Student: The target is a PIN domain-containing protein from Cyanophyceae.

Target sequence: MMFAQDSPLVILDTSVFLSALLSKNPNSAPCQIIRYWREGRFKLVISPQLLEELVEKLLLKNIDRNDIKDILTAIFYTAIKIQGIYQATLLDQVDPNDNMFLAAAYEIGADYLVSLDKKHILPLKHYHHTQILSPNLFLQVLQNS

Starting minibinder: SSEAEREAKDALAEAQAAYAELKSLDPDDGAYLALIADQAKEFEAQIKQAQNEAEFKQITFMLNMFIRYIKLFIRFQTVFNIREGRPGRGGRRR

Structure prediction before any mutation:
């Protein structure tokens, strides 16, 4: 798979993967975003912390073993991997576990962080240079580029 | 530097050991195992071709991520085997 020239750097919240894998609707925004990722329309960024969170949640949700293996293989082959050395503290008082998404976004200089978290992540609107978007808004970005 | 080269070779050996452990947990040799084996061979070739400290350090960085990925697969496969209640040879599946 080859990335398009000027493809954005994107962090996907674990919820986006879960929604795509659990959805019965292949046209939902999370499902379309995962397809665009696998087609090379943006560069997914992953850190060790994000990968561990993803695996734990997939196992907890009883996602099919082969779907888990497929997504992890795609991440292994195509995701931009960072060390995960930056520590963010912005969400310490409300949801400290979610700081890992902000930390990865800052460390790589991500263009977008995509999340379904209306409670803690989406209200931030941005983190440094990273724009924080819902799946529907990010889908519009991909379709208008 | 010979230190950076040694670190890269040690990381490759660790990745190869982790791969062997993963394969023992999932003998069905899914497509993901083949991809992991091919990537390990690619890292080995990169070490042989590397010419300076920066190249060895980059290889070590990528190998450490590769190892962590394999270890997450080991955790996944271990939990999945327990959850499926996989029987021994006497309860063989077809």
């Amino acid at each position: 798979m080859m990335f398009a020239q000027d493809s954005p750097l994107v962090i996907l919240d674990t919820s986006v993967f879960l929604s795509a894998l659990l959805s019965k609707n292949p046209n939902s925004a999370p499902c379309q975003i995962i397809r665009y990722w696998r087609e090379g329309r943006f560069k997914l960024v992953i850190s060790p912390q994000l990968l561990e969170e993803l695996v734990e949640k997939l196992l907890l949700k009883n996602i099919d073993r082969n779907d888990i293996k497929d997504i992890l293989t795609a991440i292994f082959y195509t995701a931009i991997k960072i060390q995960g050395i930056y520590q963010a503290t912005l969400l310490d008082q409300v949801d400290p576990n979610d700081n890992m998404f902000l930390a990865a976004a800052y460390e790589i200089g991500a263009d977008y962080l995509v999340s379904l978290d209306k409670k803690h992540i989406l209200p931030l609107k941005h983190y440094h240079h990273t724009q924080i978007l819902s799946p529907n808004l990010f889908l519009q970005v991909l379709q208008n580029s | 530097s010979s230190e950076a080269e040694r670190e890269a070779k040690d990381a490759l050996a660790e990745a190869q050991a982790a791969y062997a452990e993963l394969k023992s947990l999932d003998p069905d040799d899914g497509a993901y195992l083949a991809l992991i084996a091919d990537q390990a061979k690619e890292f080995e070739a990169q070490i042989k071709q590397a010419q300076n400290e920066a190249e060895f350090k980059q290889i070590t960085f990528m190998l450490n991520m590769f190892i962590r990925y394999i270890k997450l697969f080991i955790r996944f496969q271990t939990v999945f085997n327990i959850r499926e209640g996989r029987p021994g040879r006497g309860g063989r599946r077809r």

Tutor: Every structure and binding effect discussed here is computed, not measured.

Student: What does L35R do in the binder's second helix?

Tutor: It makes no real difference to the prediction, so the starting design remains the template. Leucine rests against target Y77, and arginine keeps that contact while adding a backbone hydrogen bond, to no evident benefit.

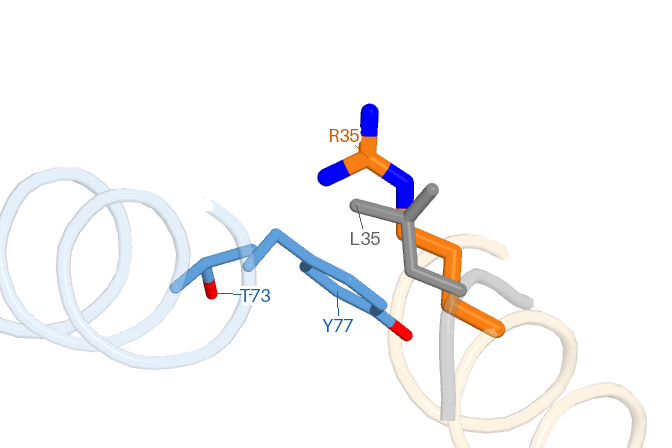
L35R beside target T73 and Y77, with the old side chain gray, the new one orange and target residues blue. These views use one predicted model apiece and draw its polar contacts as dashes; the text goes by what most predictions agree on, which may be fewer bonds.

Student: And F76V, in the binder's third helix?

Tutor: It comes out far ahead in the prediction and becomes the template. Phenylalanine meets the target's hydrophobic V55, L59 and I68, while valine keeps only L59 and I68. Elsewhere, binder F61 gains target K81 and binder Y69 gains target I75, though binder R75 loses its salt bridge to target E56. The smaller side chain may let the whole helix settle better.

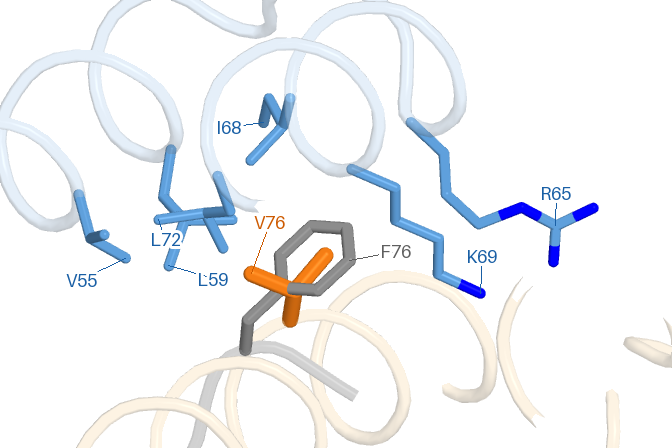
F76V among target V55, L59, I68 and L72.

Student: How does Y69L fare on the same helix?

Tutor: It comes out about level, so tyrosine stays. The ring lies against target L51, I75 and F76, whereas leucine touches target L72 and F76. One set of hydrophobic contacts apparently stands in for the other.

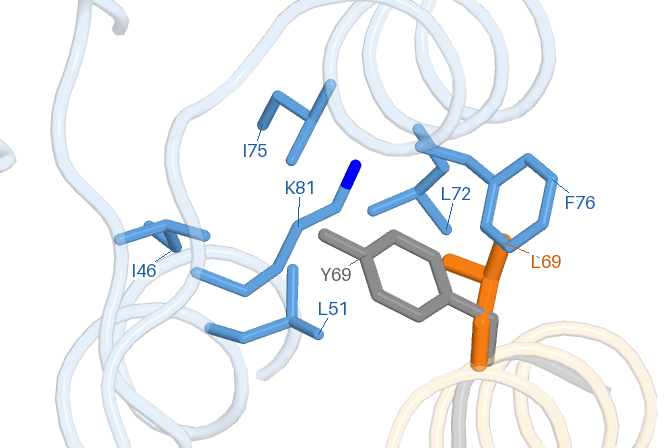
Y69L with target L51, L72, I75 and F76.

Student: What about F66V, a turn earlier?

Tutor: That substitution is expected to hurt. Both residues touch target F76, but the variant loses binder F61's contact with target K81 and binder R68's salt bridge to target E52. Valine is short and branches near the backbone, so it may support this stretch of helix less well.

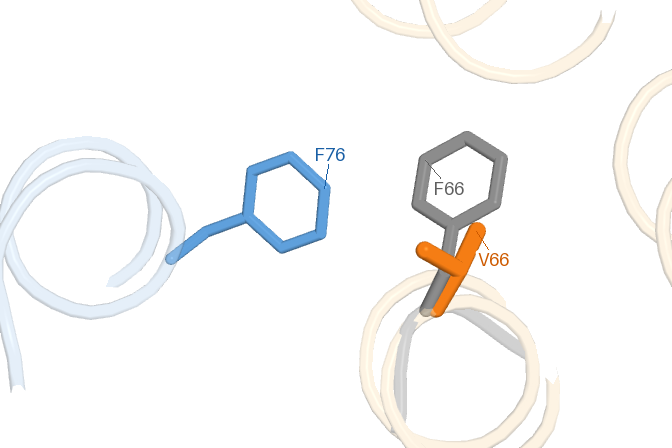
F66V next to target F76.

Student: What happens with R75P?

Tutor: It falls far behind in the prediction. Arginine forms a salt bridge with target E52 and leans on target L59, while proline makes no lasting contact. Proline also lacks the backbone hydrogen that a helix uses for bonding, so it probably distorts the third helix.

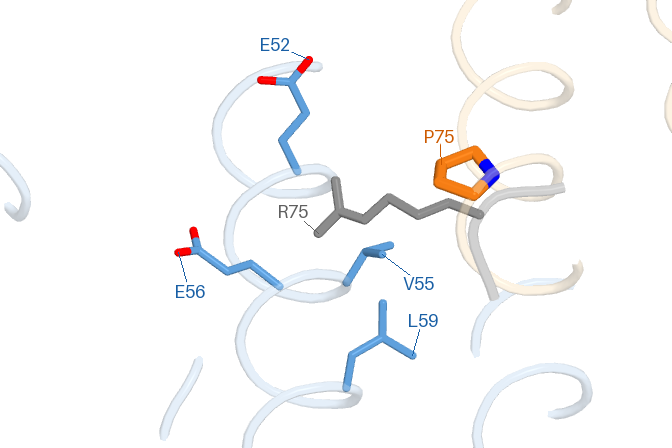
R75P opposite target E52, V55, E56 and L59.

Student: And R86D, in the loop after that helix?

Tutor: The prediction is essentially unchanged, and the template keeps arginine. It sits near another positive charge, target R65, while aspartate has no stable partner. Removing that repulsion sounds useful, but it may cost little in a flexible tail.

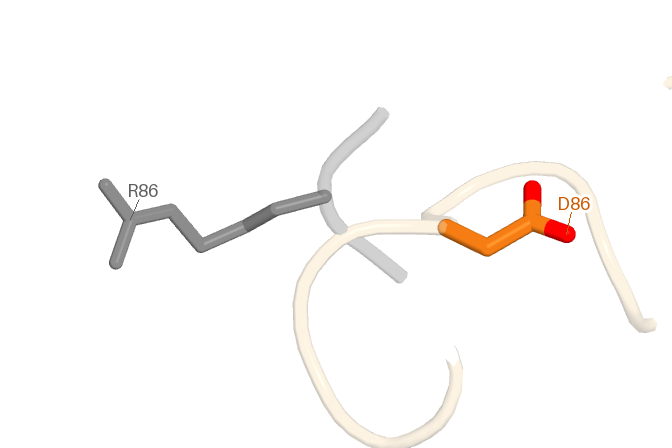
R86D, with the old binder laid onto the new pose and no target residue near enough to draw.

Student: What does F61N do, early in the third helix?

Tutor: This variant comes out behind. Phenylalanine covers the target's loop residues K81, I82 and Q83, and asparagine holds none of them. Binder M65 also loses target K81. A small polar side chain seems unable to span this surface.

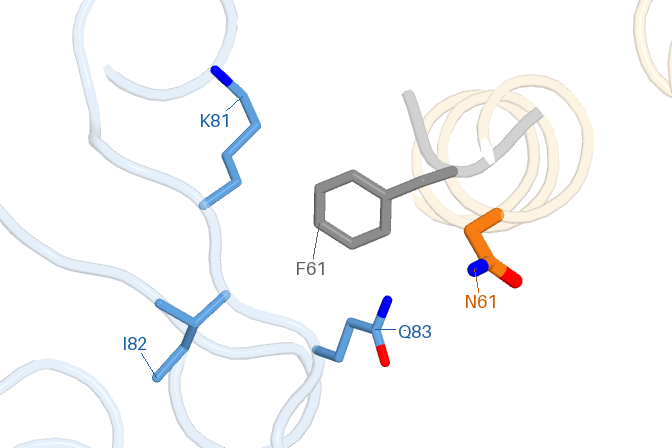
F61N by target K81, I82 and Q83.

Student: How about F80L, toward the helix's other end?

Tutor: It is expected to hurt. Phenylalanine contacts target R65 and I68, and leucine trades I68 for L59. Farther away, binder F61 loses target K81 and I82, and binder R68 loses its salt bridge. The ring may help set the position of the entire helix.

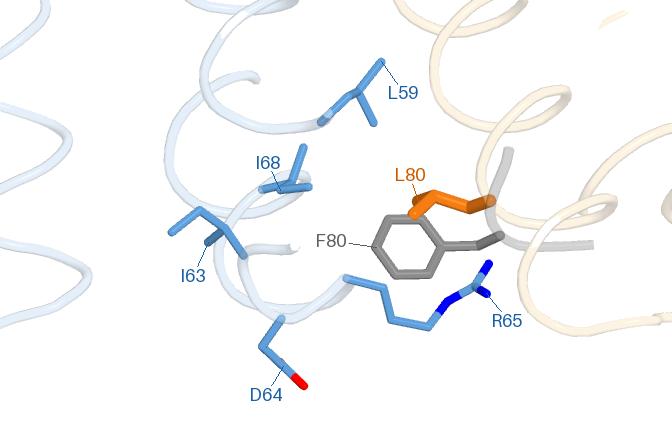
F80L near target L59, R65 and I68.

Student: And Q77F, one turn back?

Tutor: It lands behind the template in the prediction. Glutamine's hydrogen bond to target K69 gives way to a ring lying against target R65 and K69, and binder F73 loses its own contact with K69. Added bulk may crowd this charged edge.

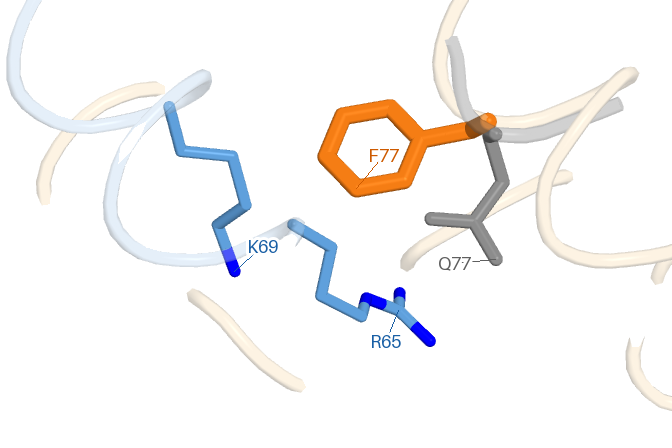
Q77F alongside target R65 and K69.

Student: What comes of Y32L, in the second helix?

Tutor: It is expected to help, and it joins F76V in the template. Tyrosine presses against target K69, whereas leucine only grazes target K69 and T73. Binder Q77 also loses its hydrogen bond to K69, so that bond looks dispensable. The contacts don't explain the gain, though relief of crowding is possible.

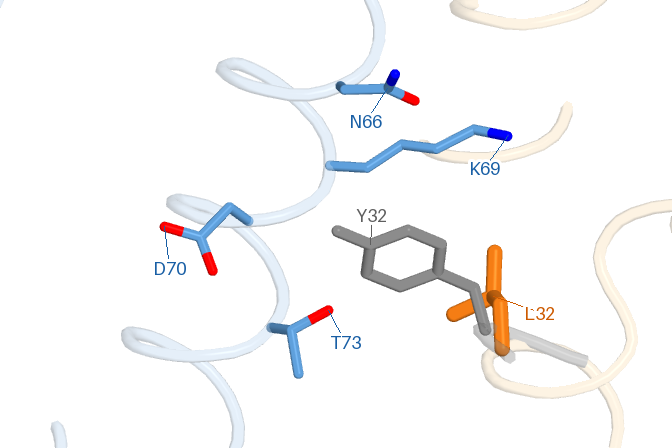
Y32L with target N66, K69, D70 and T73.

Student: What if that position changes again, with L32S?

Tutor: The two come out about even, and leucine stays. Serine merely brushes target K69. Binder Y69 shifts toward target L72 and T73, and binder E84 loses its salt bridge to target R65. Since serine does as well as leucine, the earlier gain probably reflects removing the tyrosine.

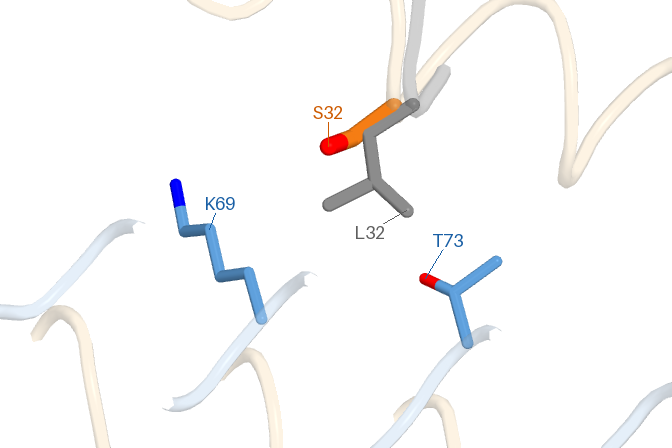
L32S near target K69 and T73.

Student: How does F73L do, in the middle of the third helix?

Tutor: It comes out ahead in the prediction and is carried into the template. Leucine keeps both of phenylalanine's partners, target K69 and L72. Meanwhile, binder Y69 leaves target L51 and I75 for target L72 and a hydrogen bond to T73, and binder Q39 reaches target Y77. The slimmer residue may let its neighbours fit better, although a similar Y69 shift brings no gain with L32S.

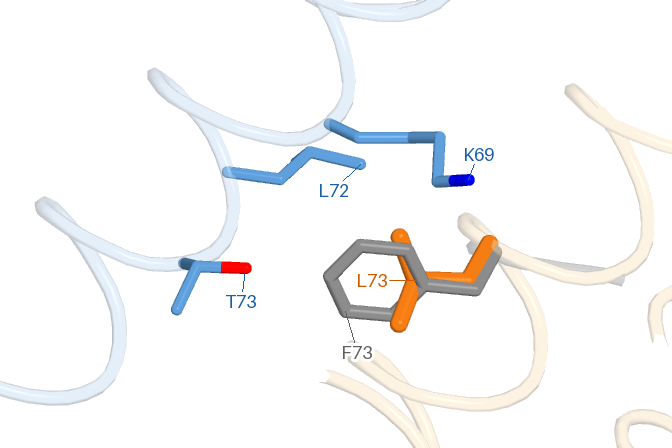
F73L against target K69, L72 and T73.

Student: What about F61H?

Tutor: It is expected neither to help nor to hurt, so phenylalanine remains. Histidine stays on the same target loop, touching I82 and Q83 and hydrogen bonding to Q83 and the backbone of K81. Set beside asparagine, this suggests that a flat ring matters here, even a polar one.

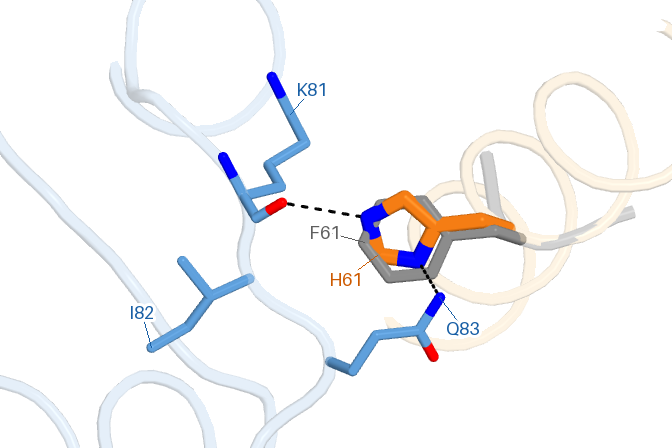
F61H beside target K81, I82 and Q83.

Student: And F66L?

Tutor: This variant roughly ties with the template and is not adopted. Leucine preserves the contact with target F76. It reaches farther than valine and suits a helix better, which may be why it can replace the ring where valine falls behind.

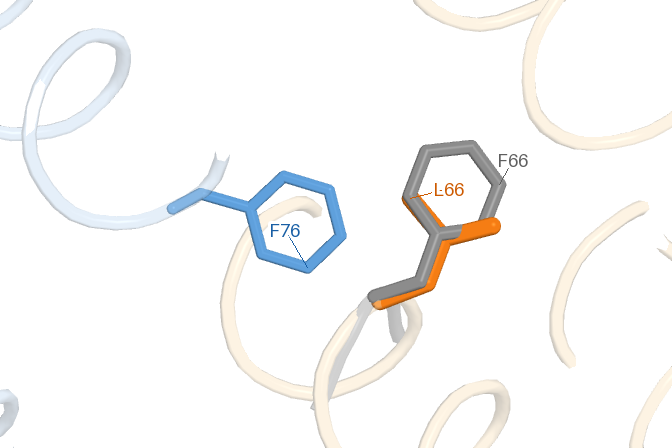
F66L facing target F76.

Student: What does M62L change, near the start of the third helix?

Tutor: Very little in the prediction, so methionine is kept. It lies along target K81, which leucine hardly reaches. That contact seems to contribute little.

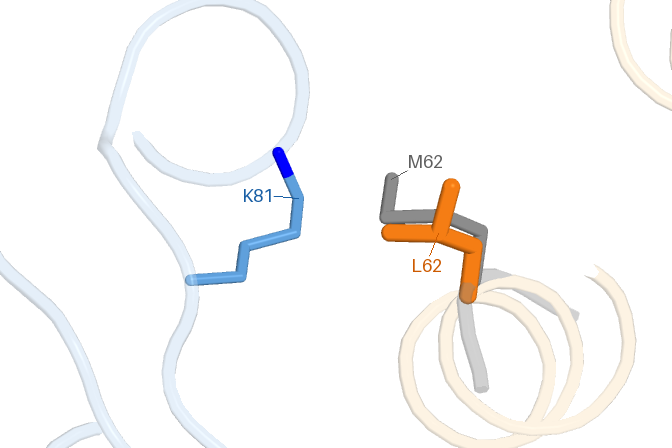
M62L near target K81.

Student: How does R75Q compare?

Tutor: It comes out level, leaving the template as it is. Glutamine gives up the salt bridge to target E52 but still rests on target L59. The charge therefore looks optional, and proline's large penalty more likely comes from disturbing the helix, perhaps along with losing L59.

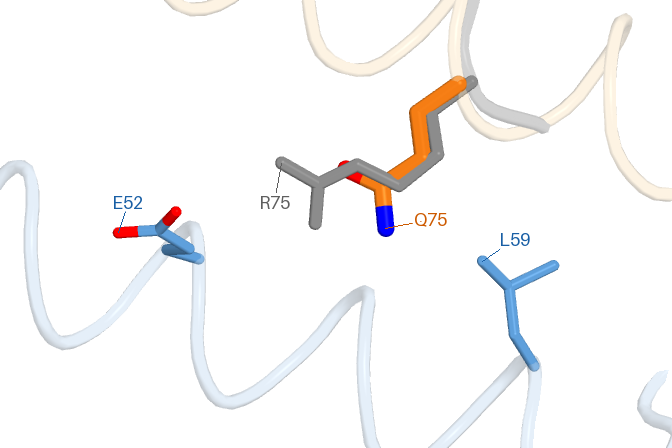
R75Q with target E52 and L59.

Student: Which design ranks highest overall?

Tutor: The one carrying Y32L+F73L+F76V, which comes out far ahead of the start and has a confidently predicted interface.

Its sequence: SSEAEREAKDALAEAQAAYAELKSLDPDDGALLALIADQAKEFEAQIKQAQNEAEFKQITFMLNMFIRYIKLLIRVQTVFNIREGRPGRGGRRR

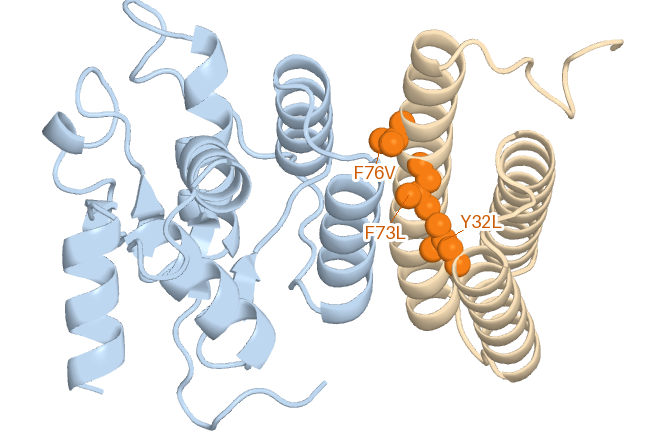
The final complex, with the target pale blue, the binder pale orange and the side chains of Y32L+F73L+F76V as orange spheres.

Student: So what does this target want from a binder?

Tutor: The predictions favor an unbroken helix laid along the target's hydrophobic L51, V55, L59, I68 and L72. Binder L72, L73, V76 and V79 cover that patch, and at positions 73 and 76, modest aliphatic side chains do better than phenylalanine.

Toward the ends of the helix, larger residues are favored. Binder position 61 suits a ring, phenylalanine or histidine, against the target's K81 to Q83 loop. Position 66 suits phenylalanine or leucine against target F76, and position 80 prefers phenylalanine to leucine beside target R65. Position 69 accepts tyrosine or leucine, at least before F73L.

Around the rim, the model pairs binder D26 and D29 with target K69, binder E84 with target R65, and binder R68 and R75 with target E52, though glutamine serves equally at 75. The predictions disfavor proline within the helix, short side chains at binder positions 61 and 66, and aromatic bulk at 32 and 77, next to target K69.